Scientist: A methionine on a target helix sits under a cluster of the binder's aromatic rings. The target is a zinc finger CGNR domain-containing protein: MRIAVDLVNTHRDGAELLAGPDDLRRFLLDHAEPEPVSVTGAELAKVRVLRQRLRAVFEAERDVDAAAILNALFAEHATRPYLSDHDGAPWHLHVSTMDADWGRSLAALTAMGLAVLVAGRGFGVLRRCAAAGCELVFVATTPGRVRRFCSPACATRTRVSSYRDRHRGGGGRTAGAQPAG

The starting design is a 65-residue minibinder: MTKEKALEFIDYLKEKYPEKFSESVREMMDYFLEEPEKYSQEFIRYFISFILSMSGLDELKKYLQ

Colleague: That is target Met112, covered by Phe43, Tyr46, Phe47 and Phe50 of binder helix 3. Binder helix 2 stretches from the target's N-terminus to its Arg121. Every structure and every effect on binding here is a computational prediction, not a measurement.

Scientist: Do the binder mutations F32Y, R45K and Y46F impair binding?

Colleague: Yes, predicted binding suffers. Tyr32 leans further onto target Val116, Phe46 still covers target Met112, and position 45 stays uninvolved. However, the binder shifts, losing hydrogen bonds to the target backbone at Met1 and Val95. No single mutation can be blamed.

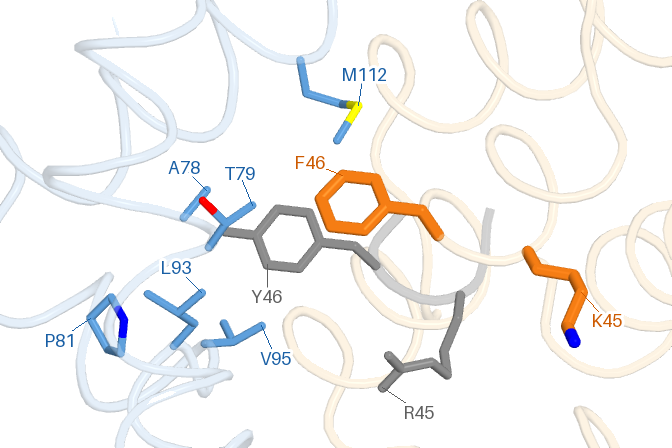
Y46F and R45K near target Val95 and Met112, with old side chains gray, new ones orange and target residues blue. These views use one predicted model apiece and draw its polar contacts as dashes; a bond that most other predictions lack is treated as absent in the text.

Scientist: Give a verdict on E27I, Y46H and S53W: tighter, looser or the same?

Colleague: Much looser in the prediction, with no reliable placement of the binder. Isoleucine cannot reproduce binder Glu27's hydrogen bonds to the backbone of target Met1 and Arg2, which may contribute.

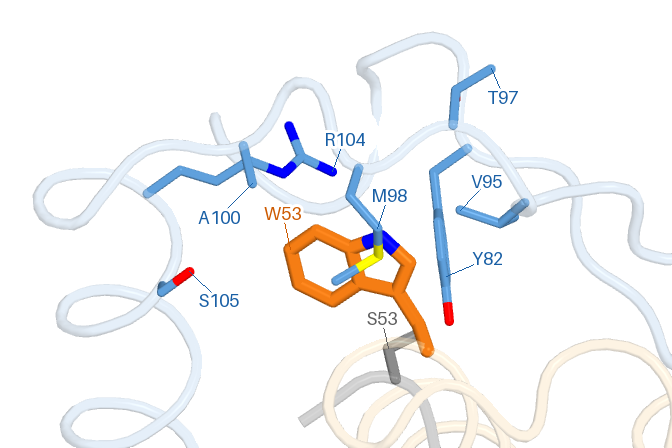
S53W with target Val95, Met98 and Arg104.

Scientist: Is binding preserved, improved or reduced following S24N, R45E and F50S?

Colleague: Predicted binding is reduced. Asn24 trades target Leu109 for Ile3 and a hydrogen bond to the Met1 backbone, while binder Glu27 loses its backbone bonds. Ser50 gives up the ring's contact with target Ala108 and Met112, probably leaving that nonpolar patch poorly covered.

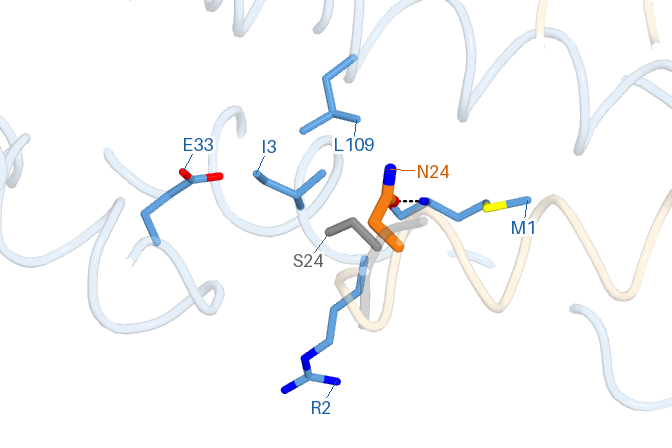
S24N with target Met1, Ile3 and Leu109.

Scientist: I need something at least as good as the working design. Does the S24Y, F50E, Q65F variant clear that bar?

Colleague: No, it is predicted to fall far short, and its docking is uncertain. Putting a charge where binder Phe50 meets nonpolar target side chains is a plausible cost.

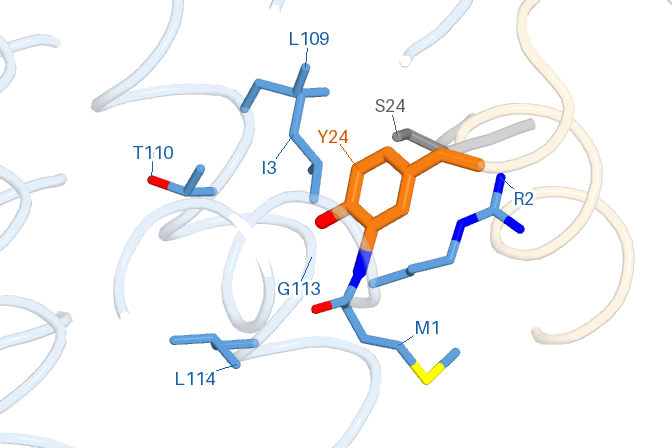
S24Y with target Met1, Ile3 and Leu109.

Scientist: Does the S24T, E27D, F50V variant bind more tightly?

Colleague: No, modelled binding is far weaker, with no dependable arrangement to inspect. Asp27 keeps the charge and Val50 stays hydrophobic, but both are shorter, so reach may matter.

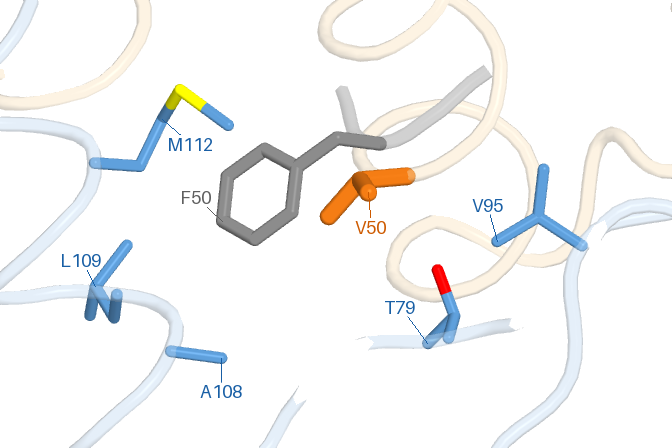
F50V, overlaid on the earlier design's pose, with target Ala108, Leu109 and Met112.

Scientist: Do E23D, E27M and Y39W impair binding?

Colleague: Yes, severely, and the prediction settles on no clear complex. The original residues supply a salt bridge to target Arg2, hydrogen bonds to its N-terminal backbone, and a hydrogen bond to its Val116 backbone, respectively. Any of these could be disrupted.

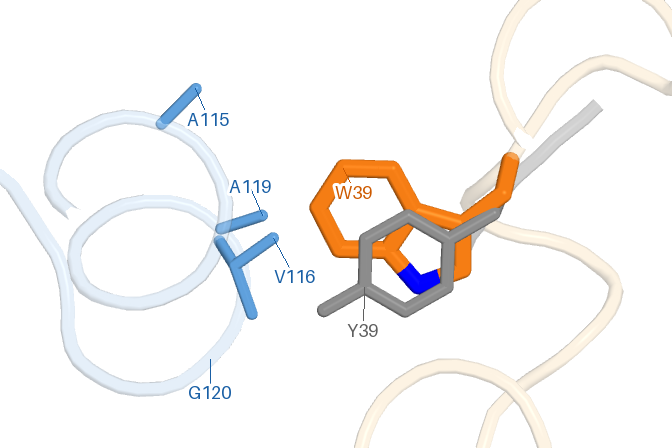
Y39W with target Val116, Ala119 and Gly120.

Scientist: What is the verdict on Y31I, E35F and M54R?

Colleague: Much tighter, as computed, so this becomes the working design. Ile31 keeps the tyrosine's contact with target Val116 and Leu117. In the binder loop, Phe35 lies against target Gly120 and Arg121, which glutamate only grazes. Arg54 retains the methionine's contact with target Leu109, adding a salt bridge to target Glu33 and a hydrogen bond to target Ser105. Its long stem and charged tip seem suited to that mixed surface, though the mutations share the credit.

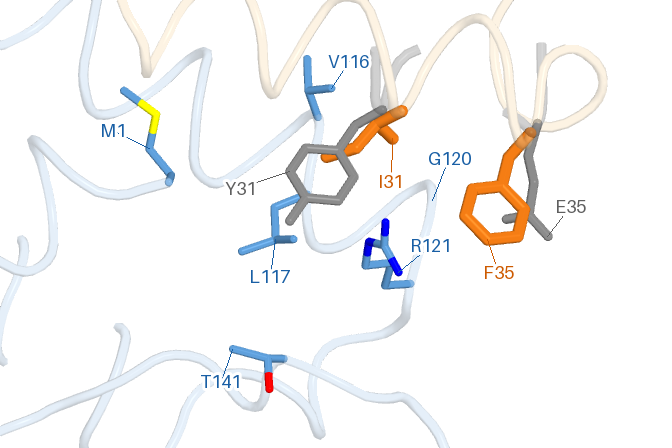
Y31I and E35F with target Val116, Leu117, Gly120 and Arg121.

Scientist: Do E27S and K38D preserve, improve or reduce binding?

Colleague: They sharply reduce predicted binding. Ser27 loses the hydrogen bond to target Arg2's backbone, presumably being too short. Asp38 keeps the lysine's contact with target Gly120 but not Ala119.

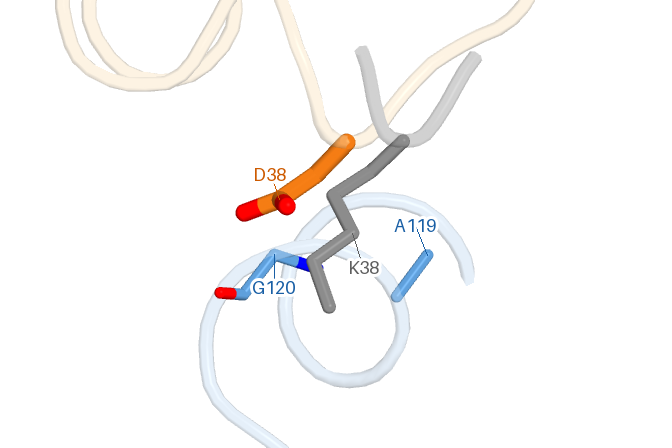
K38D with target Ala119 and Gly120.

Scientist: Does the S24D, S53R, S55A variant at least match the working design?

Colleague: Yes, it is predicted to surpass it, and is carried forward. Where serine simply rests against the target's N-terminus, Asp24 hydrogen-bonds to the backbone of target Arg2 and Ile3. A carboxylate suits the exposed amides at a helix's start, which may explain the gain. Arg53 also picks up target Met98, while Ala55 makes no lasting contact.

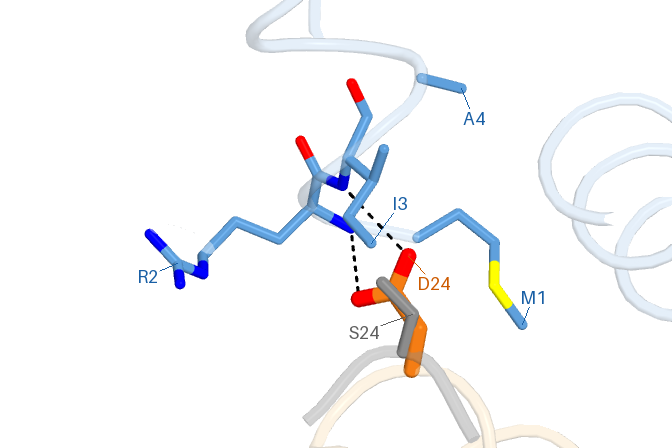
S24D with target Met1, Arg2 and Ile3.

Scientist: Do F35T and K38D tighten binding?

Colleague: No, expected binding is far weaker. Thr35 only brushes target Gly120, giving up the ring's packing there and on target Arg121, and binder Glu27 loses its bond to target Met1. Asp38 does touch target Ala119, but it features in another large loss, so its charge may be unwelcome.

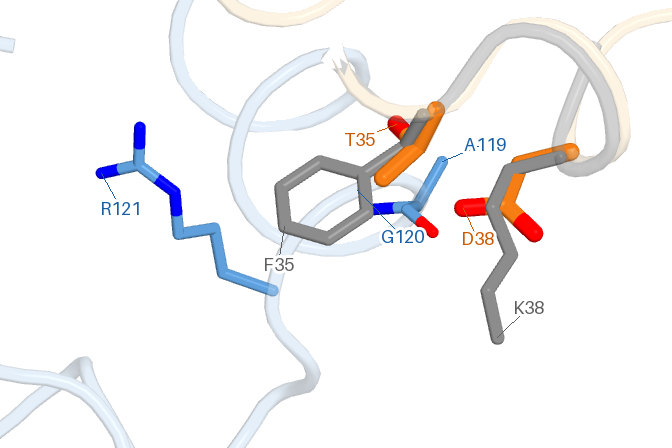
F35T and K38D with target Ala119, Gly120 and Arg121.

Scientist: Is binding impaired by D24L, F50L and R54Q?

Colleague: Yes, greatly, according to the prediction. Leu24 cannot make aspartate's hydrogen bonds. Leu50 keeps target Met112 but loses Met98, Ala108 and Leu109, and Gln54 drops the links to target Glu33 and Ser105. Their separate costs are unknown.

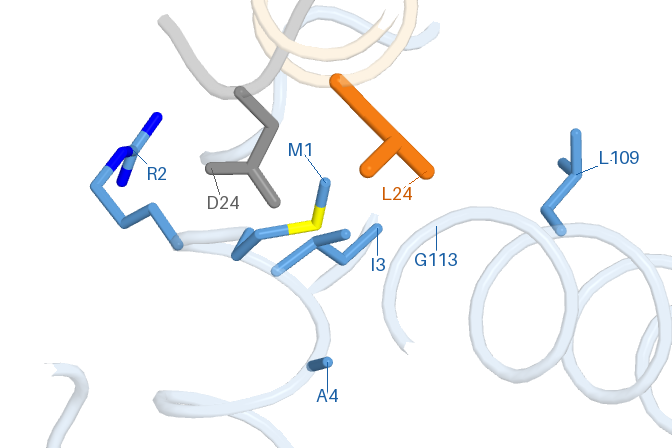
D24L with target Met1, Ile3 and Leu109.

Scientist: Tighter, looser or the same with F32V and Q65N?

Colleague: Tighter in the prediction, making this the working design. Val32 has less contact with target Val116 than phenylalanine does, position 65 stays off the target, and binder Lys38 settles against target Ala119. These contacts don't readily explain the gain.

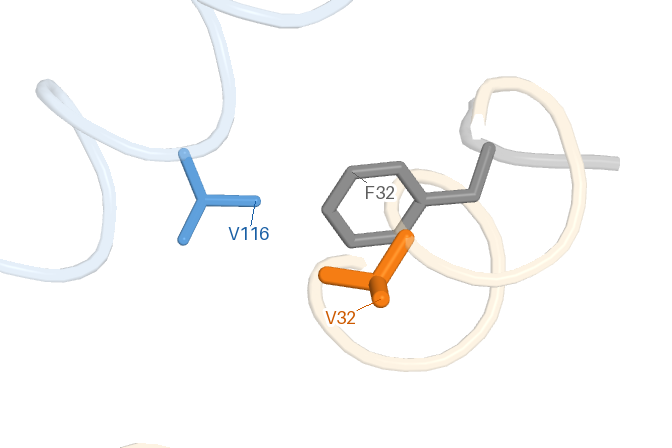
F32V with target Val116.

Scientist: Is binding preserved, improved or reduced with D24Q, I31M and K38V?

Colleague: Reduced, as modelled. Gln24 touches target Ile3 but loses aspartate's backbone bonds, a likely cost. Met31 exchanges target Leu117 for Met1 and Arg121, and Val38 stays on target Ala119. Binder Tyr39 also loses a hydrogen bond to target Gly120.

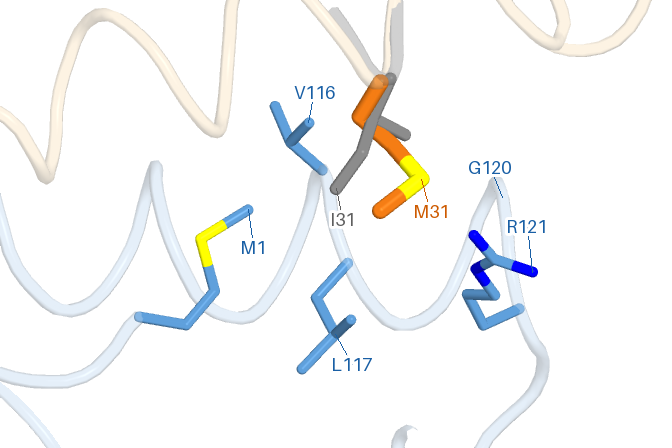
I31M with target Met1, Val116, Leu117 and Arg121.

Scientist: Is the K38W, F43L variant at least as good as the working design?

Colleague: No, its predicted binding falls short. Trp38 only skims target Ala119, where lysine rests, and Leu43 loses the ring's contact with target Met112 and Val116. Leucine may be too small to span them.

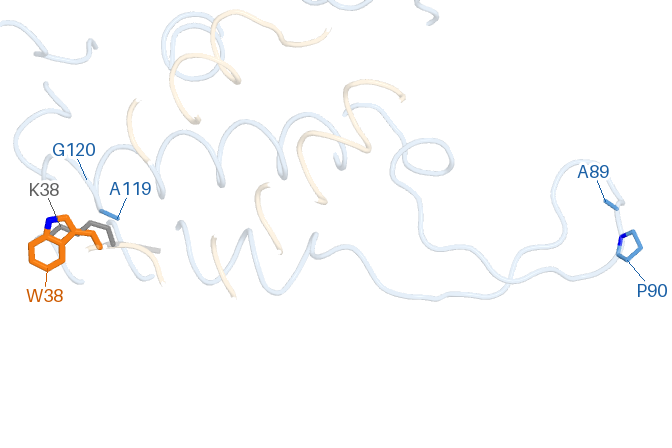
K38W with target Ala119 and Gly120.

Scientist: Does the F35N, K38R, E42D variant bind more tightly?

Colleague: No, computed binding is essentially unchanged, so the working design stays. Asn35 keeps target Gly120 but loses Arg121, Arg38 touches target Gly120 as well as Ala119, and position 42 remains uninvolved. Extra packing by binder Tyr39 and Phe47 may help compensate for the missing ring.

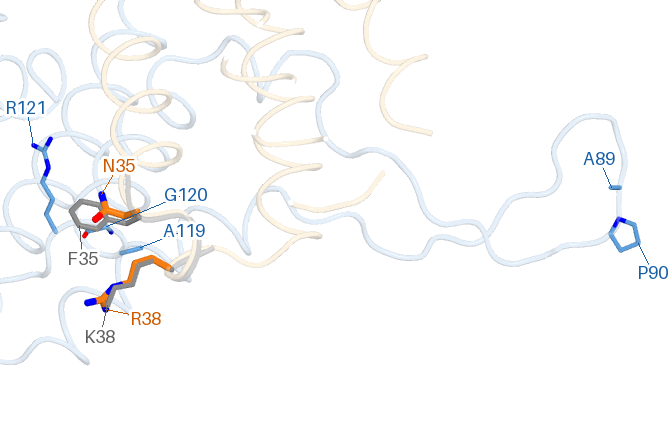
K38R and F35N with target Ala119, Gly120 and Arg121.

Scientist: Which design is best overall?

Colleague: The one carrying S24D, Y31I, F32V, E35F, S53R, M54R, S55A and Q65N. Its interface is confidently modelled and its predicted binding is far better than the starting design's: MTKEKALEFIDYLKEKYPEKFSEDVREMMDIVLEFPEKYSQEFIRYFISFILRRAGLDELKKYLN

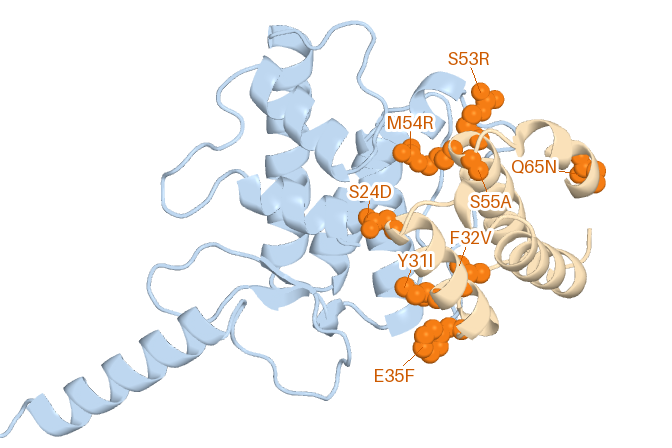
The final complex, with the target pale blue, the binder pale orange and side chains that differ from the start as orange spheres.

Scientist: What does this target want from a binder?

Colleague: The predictions favor a hydrophobic center with polar anchors around it, although grouped mutations make each assignment an inference. Binder Met28, Ile31 and the rings at 43, 46 and 50 cover the target helix around Met112 and Val116. At one edge, binder Asp24 and Glu27 hydrogen-bond to the target's N-terminal backbone, while binder Glu23 pairs with its Arg2. Binder Arg54 reaches target Glu33, binder Glu34 pairs with target Arg121, and binder Tyr39 bonds to the target backbone at Val116 and Gly120.

Binder Phe35 fits, but asparagine is tolerated alongside Arg38 and Asp42. Binder Arg53 is a doubtful feature to copy, since it ends up near the like charge of target Arg104. The predictions disfavor variants that replace the binder's Glu27 or Asp24, put aspartate at 38, or swap the rings at 43 and 50 for smaller or polar side chains.